A single aspartate stands out on the surface of this target, an HTH MerR-type domain-containing protein from Bacilli. It projects from a helix, with glutamates for neighbours and a patch of aromatic and aliphatic side chains nearby. Facing it is a 73-residue minibinder built around two helices.

The target sequence: MNSLDFALNTSIPSAQLDFDHTDLTFYATDWDAYRPENAKPFLYNERPLTVYPLKELSRAFHVAGIPRSQQQLIKWETDGVLPPTPFTMGRKRFYTENQIRTIVDIALECGLRPRTHVKKTNFSELAHKELAYILQLELKTELPLG

The starting binder: QIDFANDDFTEEEAIAYIAMIVAALEYYIARIKELINSPDIDPAERFELRQLKWEASGNLRALLAQLKEKRAQ

Here is the predicted structure of the unmutated complex.
């Protein structure tokens, strides 16, 4: 059931129908409105994909209110915090929309704030697990389990 | 965006209807976030829930913009 079907079939108590929703700031976040920019066509093993550069991942973190620089994100990869993306051209890193959305969602769910040290959270464990699944889906192939 | 192609809706009625749907979507999103954090889900289930959350958030954003426009008149 999609979100509009759910919402149209749900009864909300009349006392909760406050028509001044401009005071309900918790749901018009910049992250909820995020859509990736700087799309690039990419060919991975003869499969066309739409990917985005590392600067777009950094922009996504800024939009989410937990800014991380490109250099910090490279360090996460180097330190084994963030798994490497297979979508590379030379030394340049690219990510699909699903990778970007999931990375930042996990960071928010782990309670990362602008100054939180990522190694004090379970971000790395969750990121490795979920990004492995996303890679399998994006490539539409069975991946080696080992 | 909700289309009010019916001439029976006053501006106040349209605002109330959109506000009701906004509240239902906020509830729906909160429930999805709880399910995403469930200890029993696997990556495939979590991914599907993230897709549902992203769709719902987009719909919520569009309805909040519509509501703001109607209240500005």
């Amino acid at each position: 059931m999609n979100s509009l079907d759910f919402a149209l079939n749900t009864s909300i108590p009349s006392a909760q129908l406050d028509f001044d929703h401009t005071d309900l700031t918790f749901y018009a976040t910049d992250w909820d409105a995020y859509r990736p920019e700087n799309a690039k066509p990419f060919l991975y093993n003869e499969r066309p994909l739409t990917v985005y550069p590392l600067k777009e991942l950094s922009r996504a973190f800024h939009v989410a209110g937990i800014p991380r620089s490109q250099q910090q994100l490279i360090k996460w990869e180097t330190d084994g915090v963030l798994p490497p993306t297979p979508f590379t051209m030379g030394r340049k890193r690219f990510y699909t929309e699903n990778q970007i959305r999931t990375i930042v969602d996990i960071a928010l769910e782990c309670g990362l704030r602008p100054r939180t040290h990522v190694k004090k959270t379970n971000f790395s464990e969750l990121a490795h697990k979920e990004l492995a699944y996303i890679l399998q889906l994006e490539l539409k192939t069975e991946l080696p389990l080992g | 965006q909700i289309d009010f192609a019916n001439d029976d809706f006053t501006e106040e009625e349209a605002i109330a209807y959109i506000a009701m749907i906004v509240a239902a979507l906020e509830y729906y999103i909160a429930r999805i976030k709880e399910l995403i954090n469930s200890p029993d889900i696997d990556p495939a289930e979590r991914f599907e829930l993230r897709q549902l959350k992203w769709e719902a958030s987009g719909n919520l954003r569009a309805l909040l913009a519509q509501l703001k426009e109607k209240r500005a008149q």

Every structure and outcome here is computed rather than measured, with each effect judged by comparing predicted interfaces.

That aspartate is D105, and with E109 and E130 it forms an acidic cluster opposite the binder's second helix. The binder's first helix lies against the target's N-terminal region. Each variant is compared with the parent sequence, meaning the best design so far, and all substitutions are in the binder.

We begin with A19K, in the first helix, where the alanine only grazes the target's L17 and H21. The prediction is essentially unchanged. The lysine reaches far enough to rest against H21, but that contact apparently adds little, and the parent sequence stays.

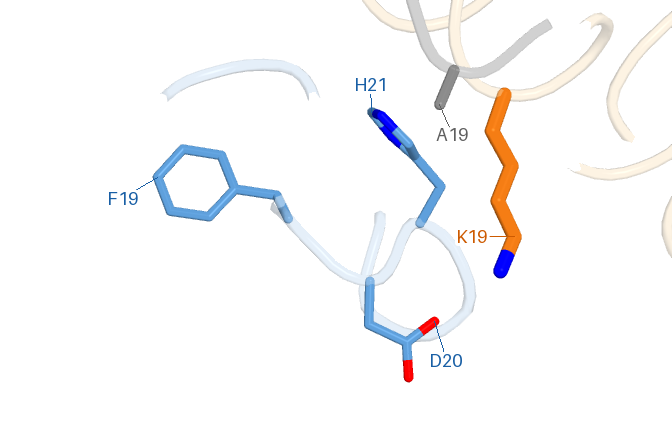
A19K beside target F19, D20 and H21, with the old side chain in gray, the new one in orange and target residues in blue. Each close-up shows one of several predicted models, with close polar atoms joined by dashes; only those that persist from model to model count as bonds in the text.

R50I and G58D arrive together in the second helix. R50 forms salt bridges with the target's D105, E109 and E130, while G58 has no consistent partner. The result is a predicted loss, and the binder cannot be placed with confidence. Stripping a positive charge from the acidic cluster is a plausible cause, though the added aspartate may share the blame.

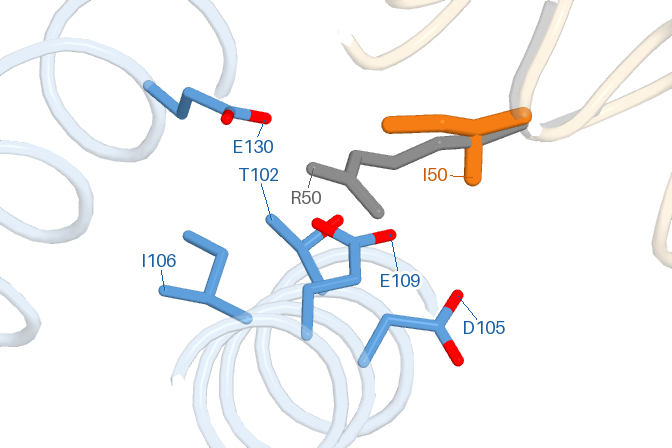
R50I, overlaid on the parent's pose, near target D105, E109 and E130.

P43I changes a proline near the start of the second helix that lightly brushes the target's K129 and Y133. This brings a large predicted gain. The isoleucine packs against K129, E130 and Y133, probably covering the tyrosine ring and the carbon stems of the charged residues better than proline can. The binder's R46 stops packing against E130 and its Q51 gives up a hydrogen bond to the target's N98, yet the trade pays, and P43I joins the parent sequence.

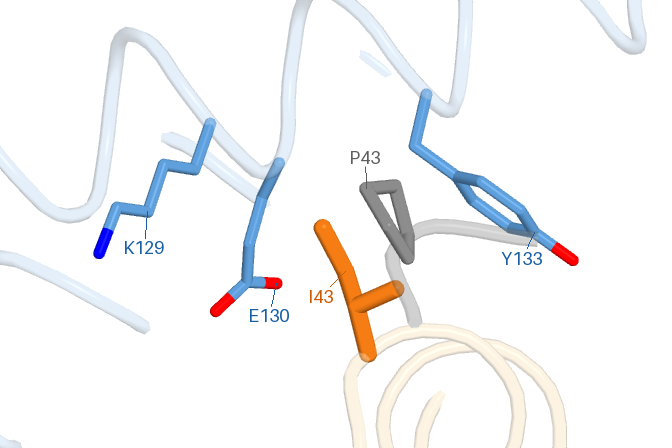
P43I with target K129, E130 and Y133.

R50M replaces the arginine that bridges D105, E109 and E130, this time with nothing else altered. A large predicted loss follows, with no reliable binding mode. Methionine is long and flexible like arginine but uncharged, which suggests that reach alone does not satisfy these carboxylates.

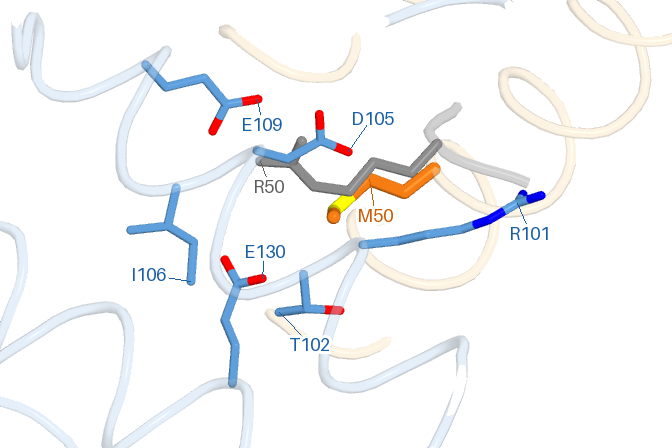
R50M among target T102, D105, I106, E109 and E130.

In the first helix, I21L swaps an isoleucine that just meets the target's A7 for its isomer. The outcome is a draw. Leucine settles against A7 and L8, and the binder's R46 regains its packing on E130, but either aliphatic shape seems to serve. I21 stays.

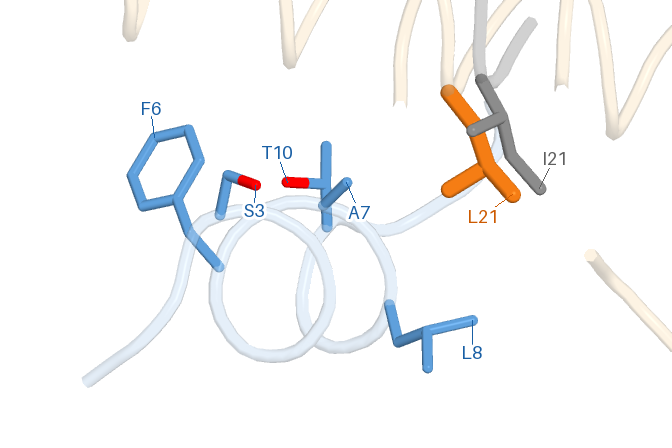
I21L near target F6, A7 and L8.

F47L alters a second-helix phenylalanine that nestles among the target's N98, Y133, I134 and L137. The model returns a predicted loss. Leucine keeps Y133 and I134 but no longer reaches N98 or L137, and the binder shifts, with its W54 picking up the target's Y34 and its E26 leaving the target's Y27. The pocket likely needs the breadth of the ring.

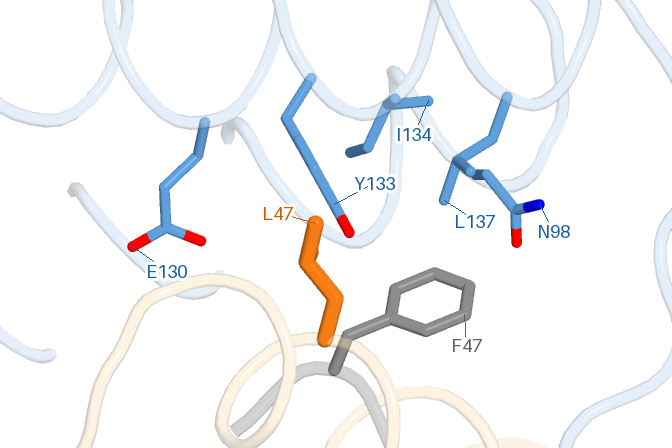
F47L with target N98, Y133, I134 and L137.

The next variant combines E26D and R50T. E26, in the first helix, leans on the target's Y27, and R50 pairs with the acidic cluster. Together they produce a large predicted loss and an uncertain placement. A short, neutral threonine cannot replace the salt bridges, which fits the methionine result, although the effect of E26D cannot be separated out.

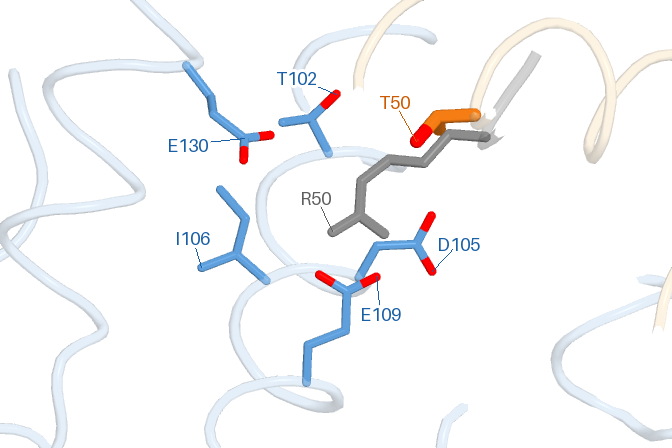
R50T facing target D105, E109 and E130.

Y17T trims a first-helix tyrosine that has no lasting contact with the target. Little changes in the prediction. The threonine finds no partner either, so the ring seems dispensable in this pose. The substitution is not kept.

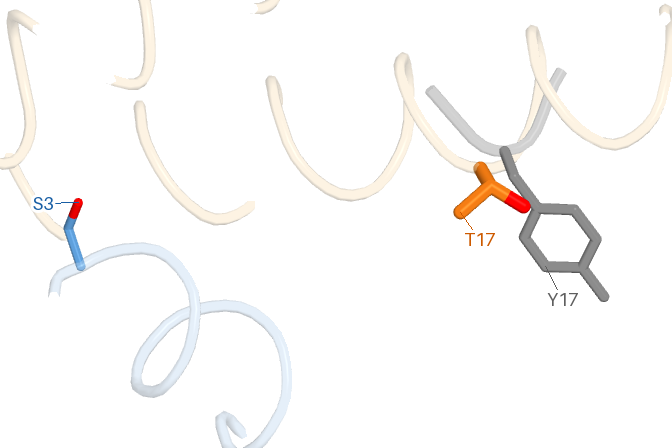
Y17T with target S3.

Y28F removes a hydroxyl from the same helix. The binder's Y28 lay against the target's S3 and F6 at the start, but has no stable contact in the current parent sequence. This one comes out level. Phenylalanine is equally unengaged, and although R46 again packs on the target's E130, the parent sequence is retained.

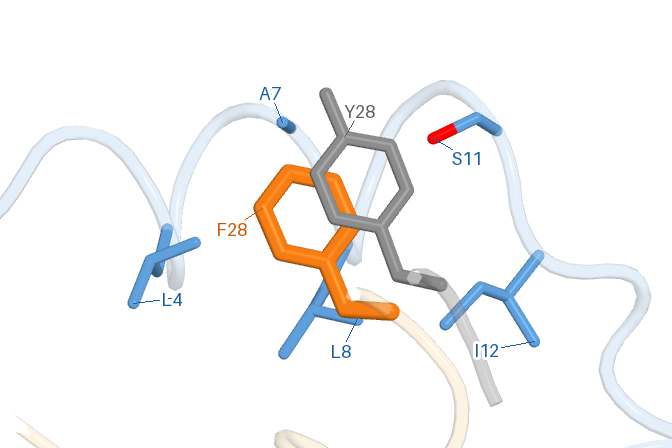
Y28F near target L4, A7, L8 and I12.

Q1N shortens the binder's first residue, which sits in a loop clear of the target. The predicted effect is neutral. Asparagine also stays out of the interface, as one might expect at a free end, and the glutamine remains.

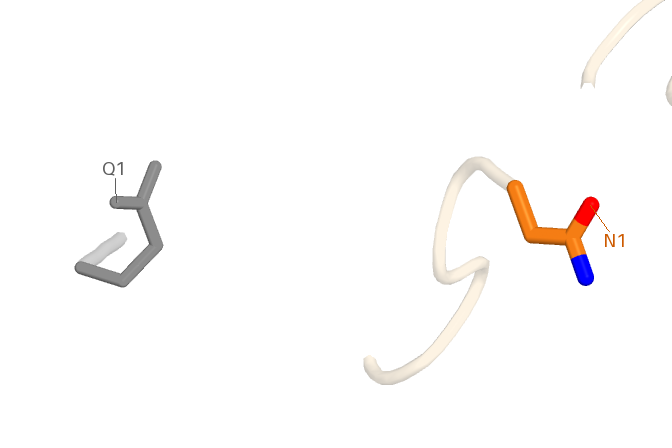
Q1N, with the old binder overlaid on the new pose and no target residue close enough to draw.

I43P and W54R both fall in the second helix. I43 covers the target's K129, E130 and Y133, while W54 lies against N98 and R101 and donates a hydrogen bond to D105. The pair causes a large predicted loss, leaving no dependable model of the complex. Restoring proline undoes the earlier gain, which could explain much of this. Arginine also removes a broad ring and puts positive charge near the target's R101, but its own cost is unknown.

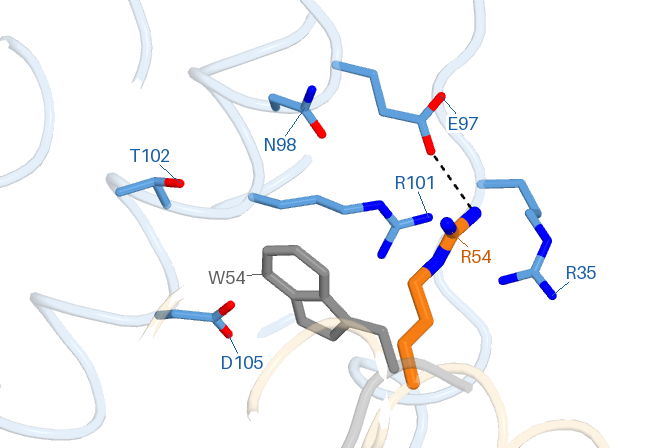
W54R with target N98, R101 and D105.

R50H offers an imidazole in place of the arginine salt-bridged to D105, E109 and E130. The predicted loss is large, and the binder's position becomes uncertain. Histidine is shorter and mostly neutral at physiological pH. Like isoleucine, methionine and threonine, it lacks the far-reaching positive charge that this spot appears to need.

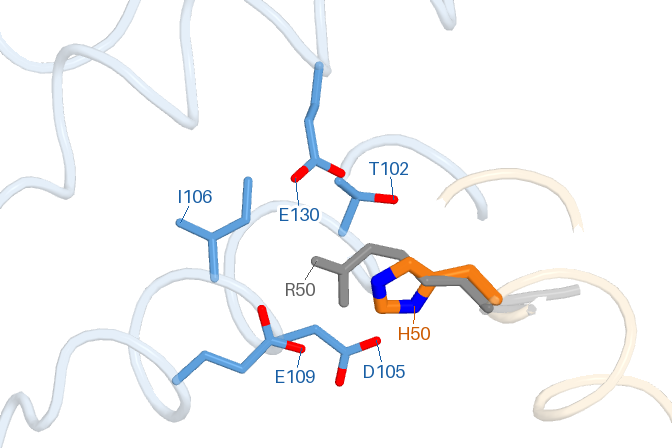
R50H, overlaid on the parent's pose, beside target D105, E109 and E130.

Y27R and S57R place an arginine in each helix. The binder's Y27 has no persistent contact at this stage, and S57 hydrogen-bonds to the backbone of the target's D32. The variant registers a predicted loss. In a shifted pose, R27 skims the target's T10 and I12, while R57 packs against W31 and D32, hydrogen-bonds to their backbones and forms a salt bridge with D32. These contacts look attractive and do not explain the result, nor can either substitution be singled out.

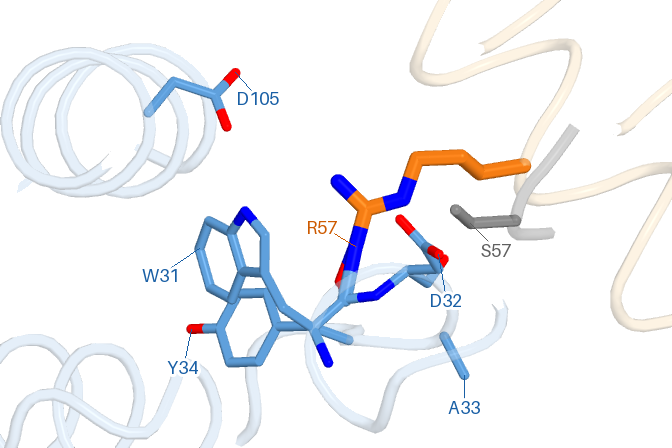
S57R with target W31, D32 and A33.

I18M and A19S are neighbours in the first helix, where I18 makes no regular contact and A19 is just within reach of the target's H21. The prediction holds steady. Neither new side chain engages the target, suggesting that both positions are peripheral in this pose, and neither is adopted.

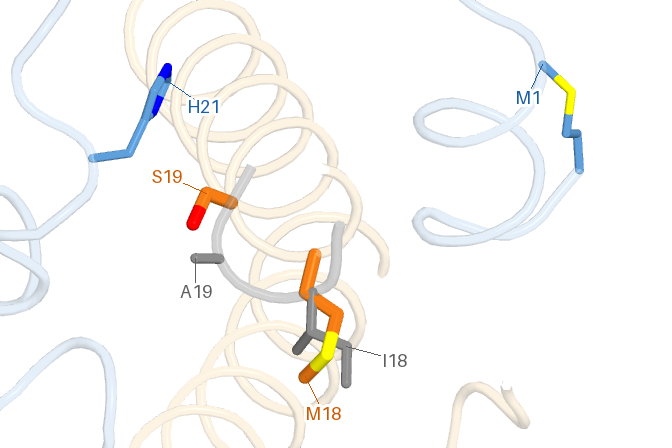
A19S and I18M with target M1 and H21.

A23R and I32L change two more first-helix residues, neither in sustained contact with the target. Here the result is a predicted gain. R23 hydrogen-bonds to the backbone of the target's T25 and packs against F26, while L32 stays uninvolved. The binder repositions so that its A19, V22 and E26 also meet F26, and its R61 moves away from the like-charged R35 of the target. Better burial of F26 may be the reason, though neither substitution is tested alone. Both enter the parent sequence.

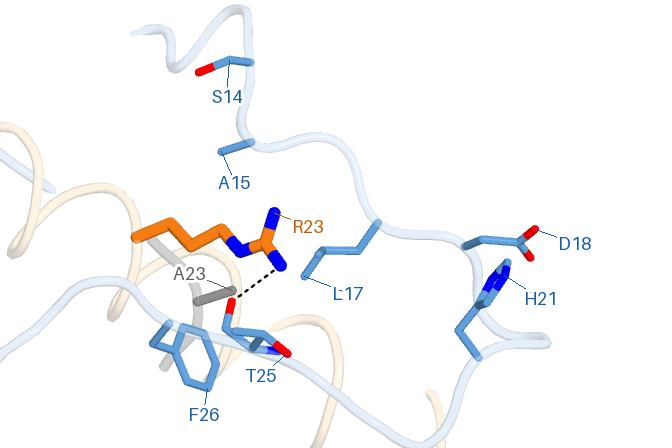
A23R near target L17, H21, T25 and F26.

N37Y is paired with L64K. N37, in the first helix, rests on the target's E109, and L64, in the second, on its F26. They give a large predicted loss, and the model no longer settles on a pose. Lysine would bring charge against an aromatic ring that leucine had covered, and tyrosine may crowd the edge of the acidic cluster. Either or both could be responsible.

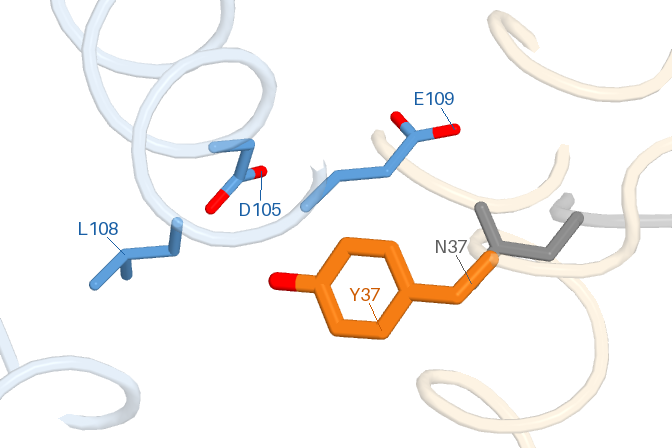
N37Y beside target D105, L108 and E109.

E26P puts proline into the first helix. The glutamate it replaces now lies along the target's F26, Y27 and A28 and hydrogen-bonds to the backbone of Y27 and A28. The outcome is a predicted gain. Proline itself only brushes F26, but the pose moves: the binder's Y17 meets the target's L8, I21 trades L8 for L4, and L60 reaches F26, while A19 leaves F26 and R23 releases T25. Proline may bend the helix into a better overall fit, though the local contacts cannot account for the gain. It is carried forward.

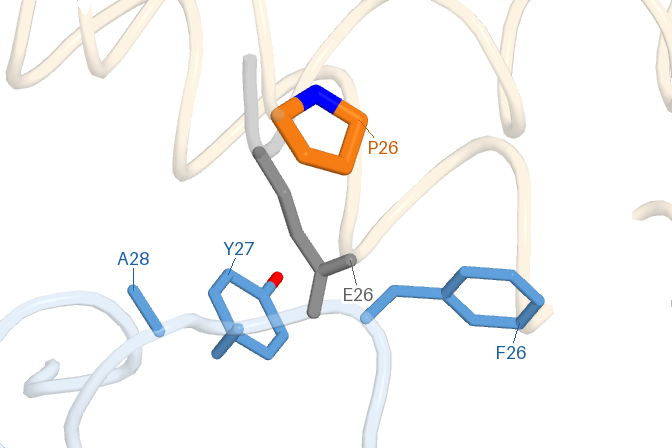
E26P with target F26, Y27 and A28.

The best design therefore carries A23R, E26P, I32L and P43I. It has a confidently modelled interface and shows a large predicted gain over the start.

Its sequence: QIDFANDDFTEEEAIAYIAMIVRALPYYIARLKELINSPDIDIAERFELRQLKWEASGNLRALLAQLKEKRAQ

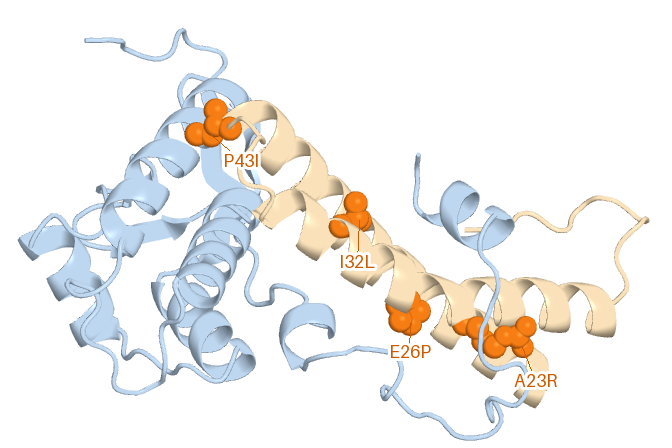
The final complex, with the target in pale blue, the binder in pale orange and the substituted side chains as orange spheres.

For this target, the predictions most clearly favor three features on the binder's second helix: arginine at 50 to meet D105, E109 and E130, a broad aromatic at 47 to fill the pocket by Y133, I134 and L137, and a hydrophobic side chain such as isoleucine at 43 against K129, E130 and Y133. The model also has R46 and K53 pairing with the acidic cluster and W54 lying on R101 while hydrogen-bonding to D105, though none of these is tested alone.

Elsewhere, the predictions favor nonpolar cover for the target's F26, supplied by the binder's V22, L60 and L64, and for its N-terminal region, supplied by Y17, M20, I21, A24, L25 and Y28. Proline at 26 helps in this setting, as does R23 together with L32. They disfavor neutral residues at 50, leucine at 47 and proline at 43, and less specifically the pairs N37Y with L64K and Y27R with S57R. Extra contacts alone are a poor guide, since the arginine at 57 makes several in a design predicted to bind less well.